The target was a YbaB/EbfC family nucleoid-associated protein from Glycomyces.

Target sequence: MKEVEPMDAARQRLDEWKARMESHAADLAAANEELASVKATYQDPNGVVTITVDSSGNLTDLVLSTRVQRQAPEETARQIKDALAAAKRQAAQLTSEVAARRFGADSPTTKALTDYARSGLDPEES

Starting antibody Fv, numbered sequentially along each chain: VH: EVQLVESGGGVVQPGRSLRLSCAASEFSFRFHGMHWVRQAPGKGLEWVALIHQDESVKYYADSVKGRFTISRDNSKNTLYLQMNSLRAEDTAVYYCARDVIEPGSSGSGLAVWGQGTTVTVSS VL: EIVMTQSPAFMSATPGDKVNISCKASQDILNYVNWYQQKPGEAAIFIIQEASKLRPGISPRFSGSGYGTDFTLTINNIESEDAAYYFCLQTFDFPRTFGGGTKVEIK

This is the structural model for those sequences.
Amino acid sequence: MKEVEPMDAARQRLDEWKARMESHAADLAAANEELASVKATYQDPNGVVTITVDSSGNLTDLVLSTRVQRQAPEETARQIKDALAAAKRQAAQLTSEVAARRFGADSPTTKALTDYARSGLDPEES
Amino acid sequence: EVQLVESGGGVVQPGRSLRLSCAASEFSFRFHGMHWVRQAPGKGLEWVALIHQDESVKYYADSVKGRFTISRDNSKNTLYLQMNSLRAEDTAVYYCARDVIEPGSSGSGLAVWGQGTTVTVSS
Amino acid sequence: EIVMTQSPAFMSATPGDKVNISCKASQDILNYVNWYQQKPGEAAIFIIQEASKLRPGISPRFSGSGYGTDFTLTINNIESEDAAYYFCLQTFDFPRTFGGGTKVEIK
């Protein structure tokens, strides 16, 4: 029966620890990438306006339907503003869901990410 | 691949209730409007209801308004149809369908359909 | 509610034919018409969006046209696999409404 020498046992534990740290770092990197790739698309019930925002709340896509030709420009502007606000709220909700799945629903990390997303994406009225 | 699976159909007497479920997978359920469509035996399609991405926004066909309630549970990726005061004319295959909300698209539609669940209302 | 009147209710076609299916709306609905194909015992398949836009993965033998109140689904070089029911759907207003359907048979 072959015993592992003390130096070989220590090297084995270091190798195992290093593998666990590399796996944890990969999981964290994957979580950060998923959070950074959050996008939300909102469309009103009749499809007049379709808006997409990214994880920072930037407007990355806006599509207007032919119905805008049958309404005042002011109504179209209002629908765009409403759709943008709704898309931002959805991006914040998606960020919260990703955080809960990756870090657990009750974790401090999930609460911090949710609070950050709400402050930057979900416009809170004063 | 996007999948929608209906369940909860069955045979019931007039006046009774049923609750249909539609389990969704392979897409971000919360960001799509969801529909119910029904088809009576040997008949055409009838749109029944929509629940929007904004869950408070709901629409119903006149034939079911006041009797049916559409709802969703985004944490379970599940769409529901509560059907009360069932009538013989509610007998149909009930399909759930996902809207078409795609970047670069302005159109509305029923992009993906489930295989349906059968509801029979008879005495 | 918007009534969608679809015609014919039934047609029989020979492989290679060009067939047209008509759908008329009771009011101006711009281009807010979708077309669906349904084979017996199956769920419908979305084939044409907004009157004329071919859905991804659908044969280019299908095309759609129309604006306002009159809409047409065209199947060029029809094949036996195209035997199905075809429905138009208006998405202009609620409640959403389907046409009555057209059964297409292939001889």

Every structure and every effect on binding described here came from computation, not from experiment.

The first step, VH G104A in CDR-H3, was predicted to be harmless. The glycine backbone had formed a hydrogen bond with target D61, whereas alanine only grazed target D61 and V63. Elsewhere, VH R30 settled against target Q93, which may have offset the loss. A mutation was kept only if it brought an improvement, so the starting sequence remained the best design so far.

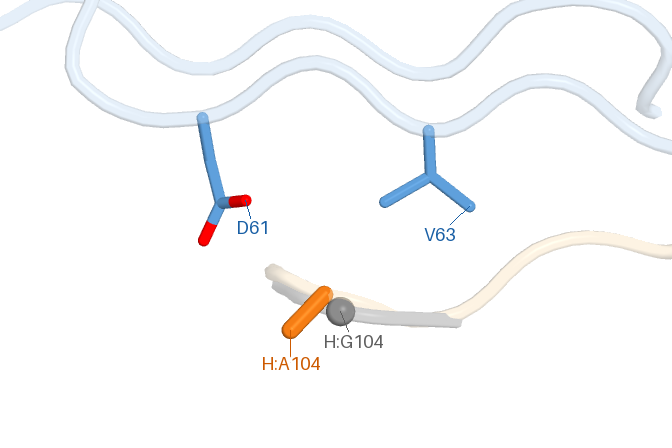
VH G104A beside target D61 and V63, with the old residue in gray, the new one in orange and the target's residues in blue. Here and below, any dashes link polar atoms that lie close in one sampled model; the text counts only contacts that most of the models share.

VL F94T, in CDR-L3, was predicted to be harmful and was discarded. The phenylalanine ring had rested on P45 in a target loop, but threonine found no lasting contact, and VL R96 lost its hydrogen bond to target N46. VH V57 gained contact with the same proline, which apparently could not make up for a small, polar side chain replacing a large, nonpolar one.

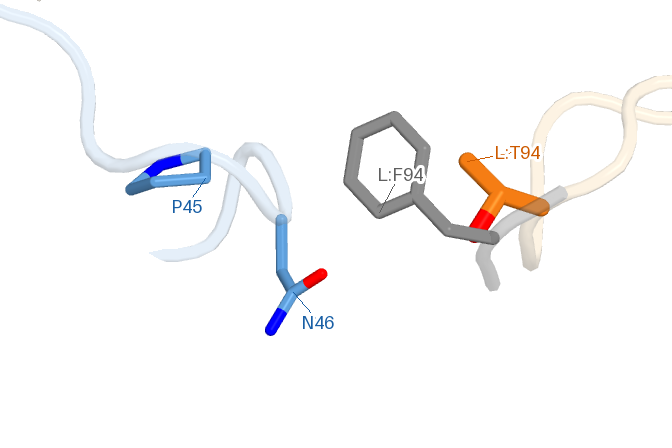
VL F94T with target P45 and N46.

Next door, VL D93A was predicted to be neutral and was not kept. Aspartate had only brushed target N46, and alanine only brushed target R67, so the carboxylate probably contributed little. A new hydrogen bond from VL Y32 to target T66 brought no net gain.

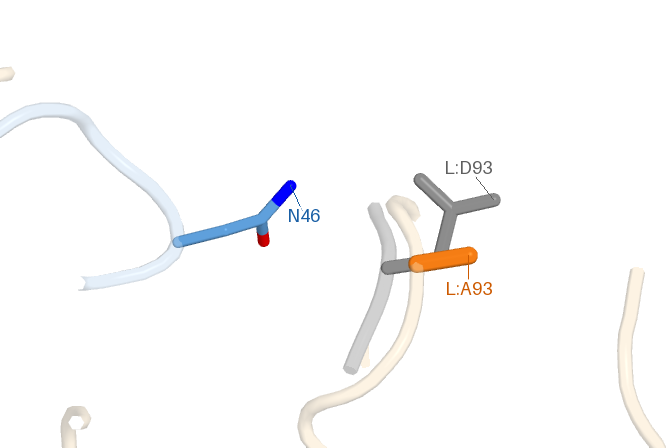
VL D93A near target N46.

The fourth step tried VH Y59R in CDR-H2, and the prediction was that it did neither good nor harm. Tyrosine had lain against target P45, while arginine made no consistent contact. VH H52 gained packing with target D44, and VL F94 with target N46, perhaps in compensation. The tyrosine stayed.

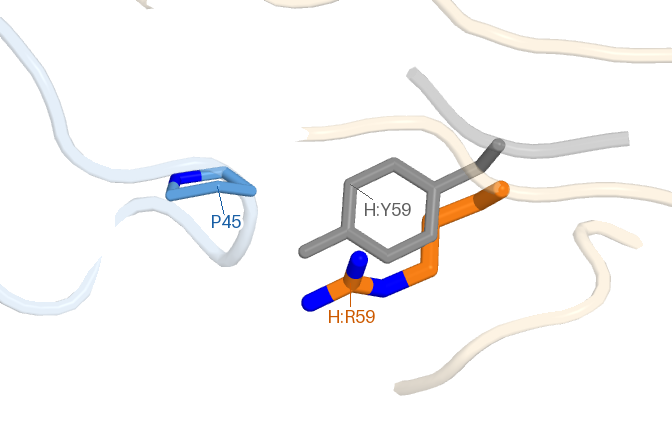
VH Y59R and target P45.

VH P103K and VH S105Q, made together in CDR-H3, were predicted to be harmless but were not adopted. Lysine gave up the proline's faint contacts with target T41, T52 and D61, and glutamine lacked the serine's backbone hydrogen bond to target T50. In exchange, VH S106 met target V63, and VH G107 bonded to target G47, backbone to backbone. The loop seemed to trade one set of contacts for a comparable one.

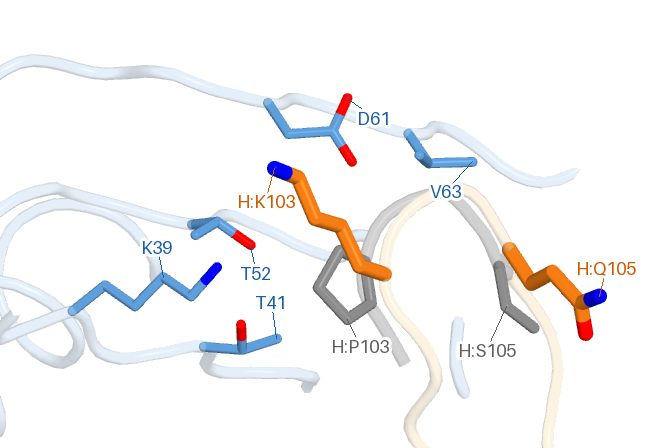
VH P103K and S105Q with target K39, T41, T52, D61 and V63.

For VL F94L, the predicted effect was negligible, and phenylalanine was retained. Leucine touched target P45 and N46 only lightly. VL Y32 gained a hydrogen bond to the backbone of target R67, while VH F31 lost its packing with target Q90. Unlike threonine, leucine left the bond between VL R96 and target N46 intact, suggesting that nonpolar bulk here supported neighbouring contacts even without an aromatic ring.

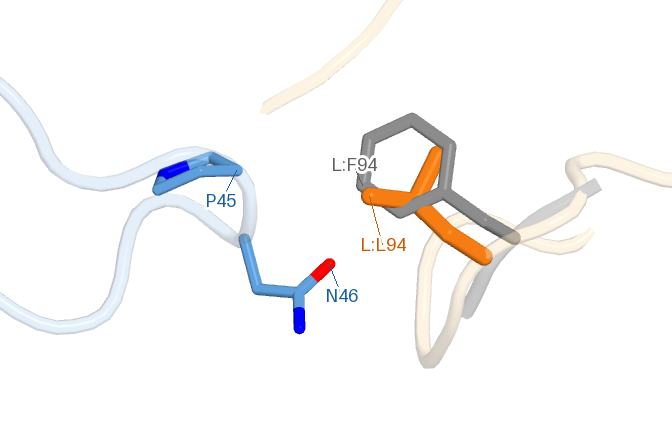
VL F94L beside target P45 and N46.

Step seven, VH R30Q in CDR-H1, was predicted to be harmless. Arginine had reached a target helix, making a hydrogen bond to Q93 and a salt bridge with E97. Glutamine offered just a hydrogen bond to target E97, so the positive charge appeared dispensable. The best design so far was unchanged.

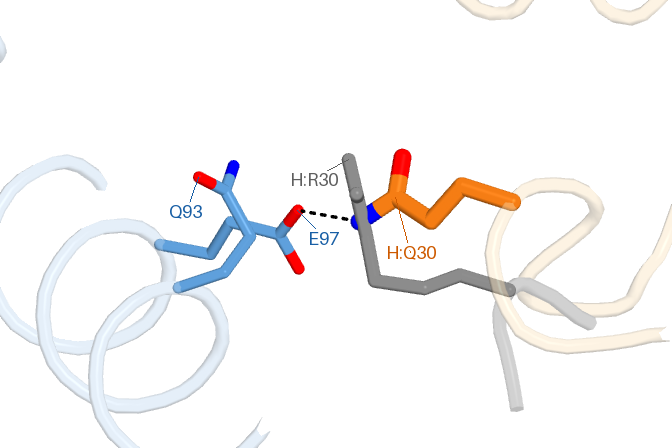
VH R30Q with target Q93 and E97.

Pairing VH R30S with VH V57I made no appreciable predicted difference, and neither was kept. Serine let go of target Q93 and E97, while isoleucine packed against target P45, which valine had scarcely reached. VL F94 also gained contact with target N46. Either the gains balanced the losses or none of these contacts mattered much.

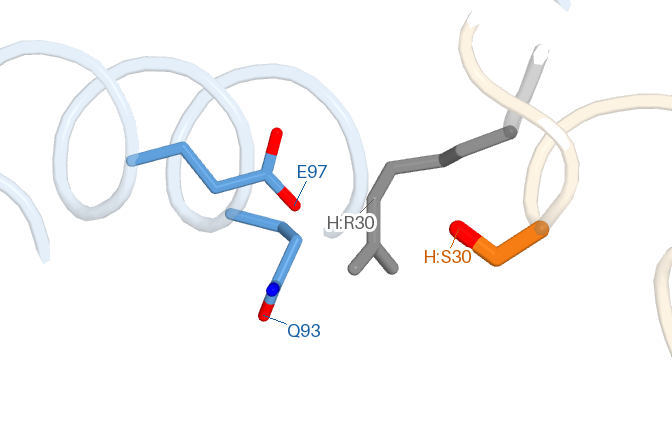
VH R30S near target Q93 and E97.

The combination of VH Y59S and VL F92Y was predicted to be harmless, with no benefit to carry forward. Tyrosine at VL 92 reproduced the phenylalanine's packing and backbone hydrogen bond with target R67, as might be expected of so similar a residue. Serine at VH 59 lost contact with target P45, a further hint that this position contributed little.

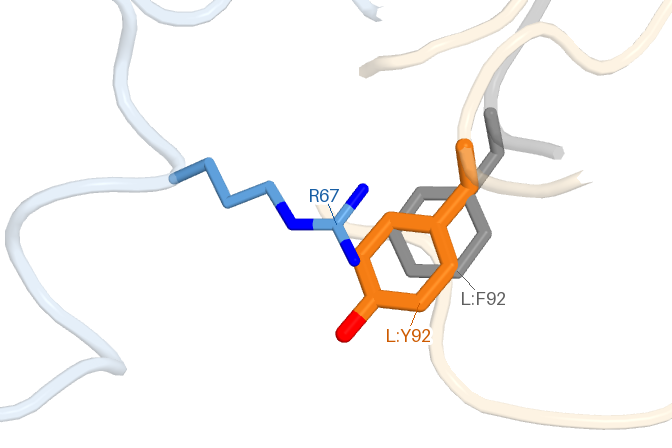
VL F92Y beside target R67.

Step ten joined VH R30Y to VH H52W, with a neutral predicted result, and the pair was set aside. Tyrosine exchanged the arginine's polar bonds for glancing contacts with target Q90 and E97. In CDR-H2, tryptophan preserved the histidine's packing against target Y42 and P45 and its hydrogen bond to the target Q43 backbone, and it also reached target D44. However, VH I101 no longer packed against target T41, nor VH S106 against target S65. The effects of the two mutations could not be separated.

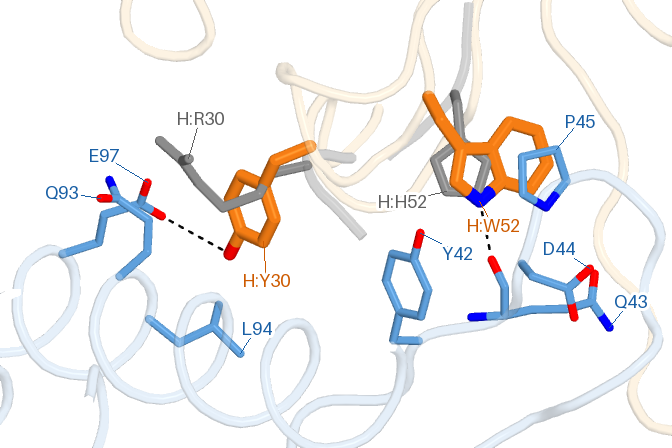
VH H52W and R30Y with target Y42, Q43, D44, P45, Q93, L94 and E97.

VH S106Y was predicted to be harmless and was not retained. Tyrosine leaned on target S65 as serine had. The VH S105 backbone gained a hydrogen bond to target Q43 and VL F94 met target N46, while VH I101 lost its packing with target T41. There seemed to be room for a ring here, but no reward for one.

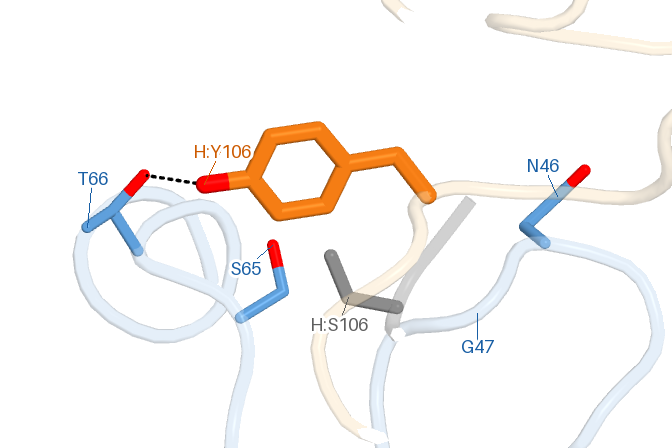
VH S106Y near target N46, G47, S65 and T66, with the old binder laid onto the new pose.

Enlarging a CDR-H1 ring through VH F31W was predicted to be neither helpful nor harmful, so phenylalanine stayed. Both rings lay against target L94, but tryptophan swapped contact with target Q90 for target A40. Covering the nonpolar leucine was plausibly a job that either could do.

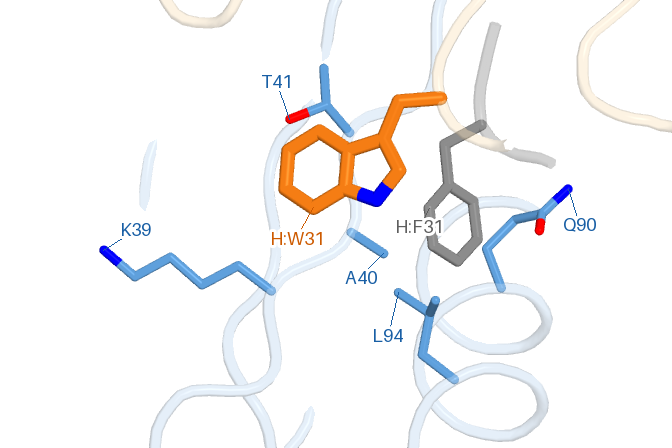
VH F31W among target K39, A40, T41, Q90 and L94.

Step thirteen, VL L30D in CDR-L1, was predicted to be helpful. Leucine had lain against target R67 and R70 without answering their positive charges. Aspartate formed a salt bridge with target R70 and a hydrogen bond to target T66. Nearby, VL Y32 gained hydrogen bonds to the side chain and backbone of target T66, and the VL T91 backbone bonded to target R67, although VL F92 stopped packing against that arginine. A carboxylate probably suited this basic, polar patch better than a hydrocarbon did. This variant became the best design so far, and later steps carried VL D30.

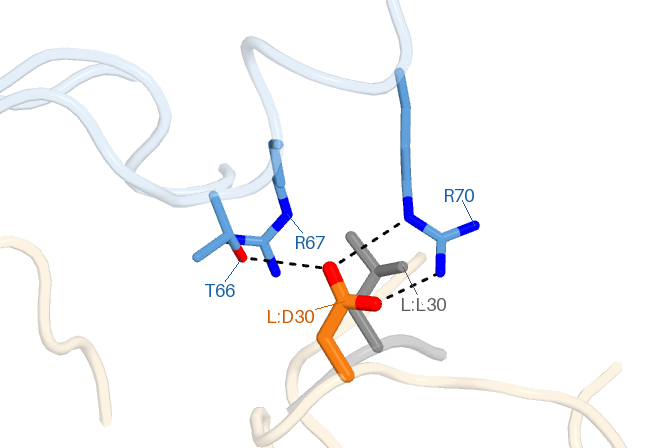
VL L30D with target T66, R67 and R70.

On that background, VH R30H with VL D28V was predicted to be harmless, and neither was adopted. Histidine replaced the salt bridge to target E97 with a hydrogen bond, and valine gave up the aspartate's salt bridge to target R70. Among other shifts, the VL F92 backbone bonded to target N46. With VL D30 already facing target R70, the neighbouring acid may have been redundant.

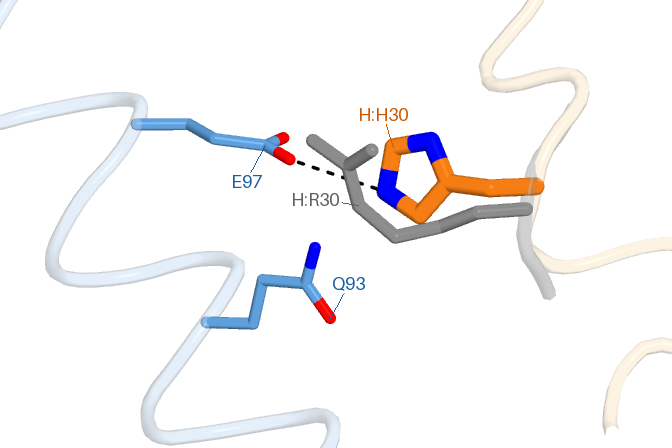
VH R30H beside target Q93 and E97.

The prediction for VH D99Q, in CDR-H3, was neutral, and aspartate was left in place. It had made no steady contact, and glutamine merely skimmed target Q43. New contacts from VH V57 to target P45 and from the VH S106 backbone to target Q43 perhaps balanced those lost from VH I101 to target T41 and from VL Y32 to target S65.

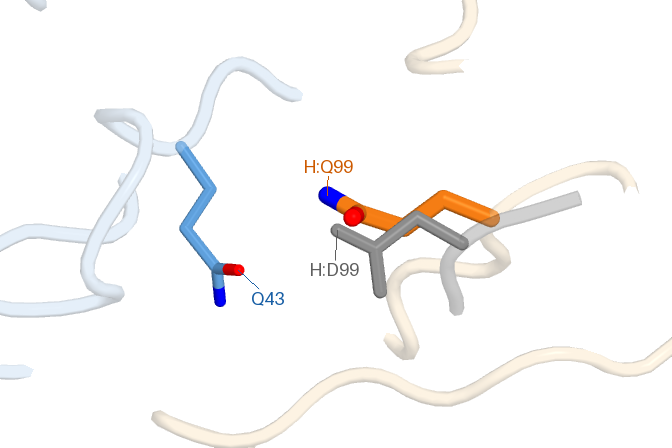
VH D99Q near target Q43.

Step sixteen combined VH H52W with VH S108T and was predicted to be helpful. Tryptophan, which like histidine has a ring NH, kept the hydrogen bond to the target Q43 backbone. Its broader face lay along target Q43, D44 and P45, where histidine had covered target Y42 and P45. Threonine packed against target N46, whereas serine had only grazed target Q43. A closer fit around this loop may have outweighed the contacts lost by VH Y59, VH I101 and VL Y32. Neither mutation was tested alone, and VH H52W had earlier been part of a neutral pair, so neither could take the credit. Both entered the best design so far.

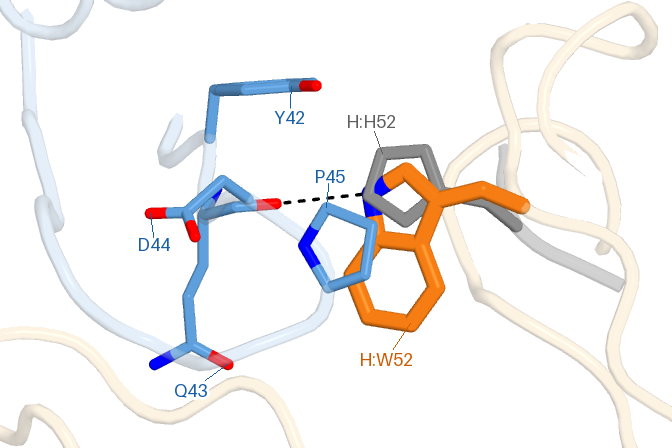
VH H52W with target Y42, Q43, D44 and P45.

VH G107R was predicted to be harmful and was rejected. The glycine backbone had formed a hydrogen bond with target Q43, but arginine made only fleeting contact with target Q43 and G47. VH T108 came away from target N46, and VL Y32 lost its bonds to target T66. New contacts from VL D28 to target R70 and from VL F92 to target R67 did not compensate. The long side chain probably disturbed a CDR-H3 shape that glycine's small size and flexibility had allowed.

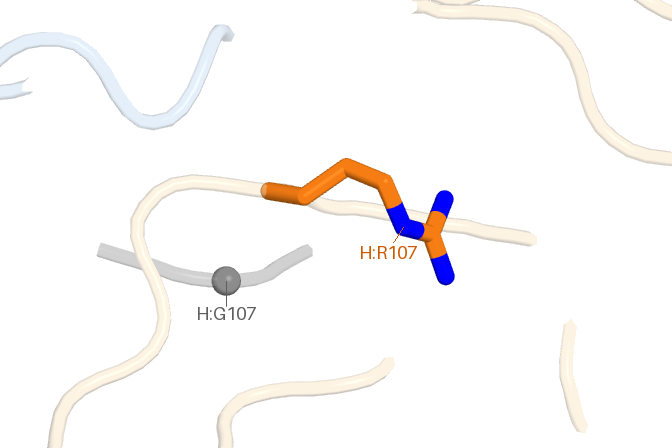
VH G107R, with no target residue close enough to be drawn.

The best design overall came from step sixteen and carried VL L30D, VH H52W and VH S108T. Its predicted binding was far better than that of the starting antibody, although confidence in the modelled interface was only moderate.

Final design: VH: EVQLVESGGGVVQPGRSLRLSCAASEFSFRFHGMHWVRQAPGKGLEWVALIWQDESVKYYADSVKGRFTISRDNSKNTLYLQMNSLRAEDTAVYYCARDVIEPGSSGTGLAVWGQGTTVTVSS VL: EIVMTQSPAFMSATPGDKVNISCKASQDIDNYVNWYQQKPGEAAIFIIQEASKLRPGISPRFSGSGYGTDFTLTINNIESEDAAYYFCLQTFDFPRTFGGGTKVEIK

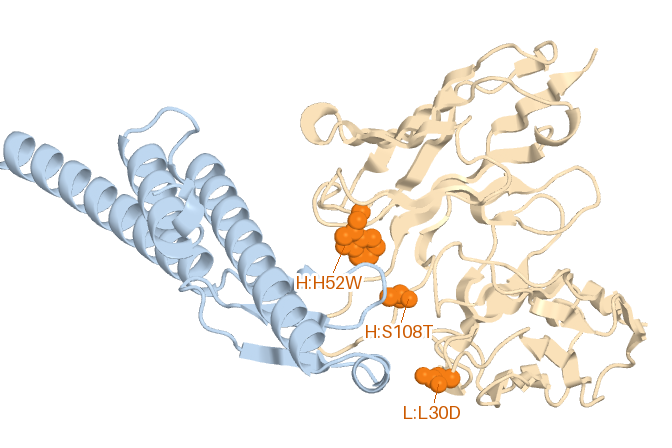
The whole final complex, with the target in pale blue, the binder in pale orange and the side chains that differ from the start as orange spheres.

Taken together, the predictions favored acidic and polar partners for target T66, R67 and R70. The clearest case was aspartate at VL 30, whose salt bridge to target R70 persisted in the final model alongside hydrogen bonds from VL Y32 and the backbones of VL T91 and F92. Along target Q43 to N46, they favored close packing combined with hydrogen bonds: tryptophan at VH 52 together with threonine at VH 108, and a bulky nonpolar residue at VL 94. VL R96, VH Q53 and VH I101 also contacted this stretch or its neighbours, but were never varied.

The modelled interface was more forgiving elsewhere. Either aromatic residue tried at VH 31 covered target L94, while VH 30, 59 and 106 accepted quite different side chains without gain. The changes to avoid were a small polar residue such as threonine at VL 94 and a large charged one such as arginine in place of VH G107, each of which was predicted to cost its neighbours' contacts as well as its own.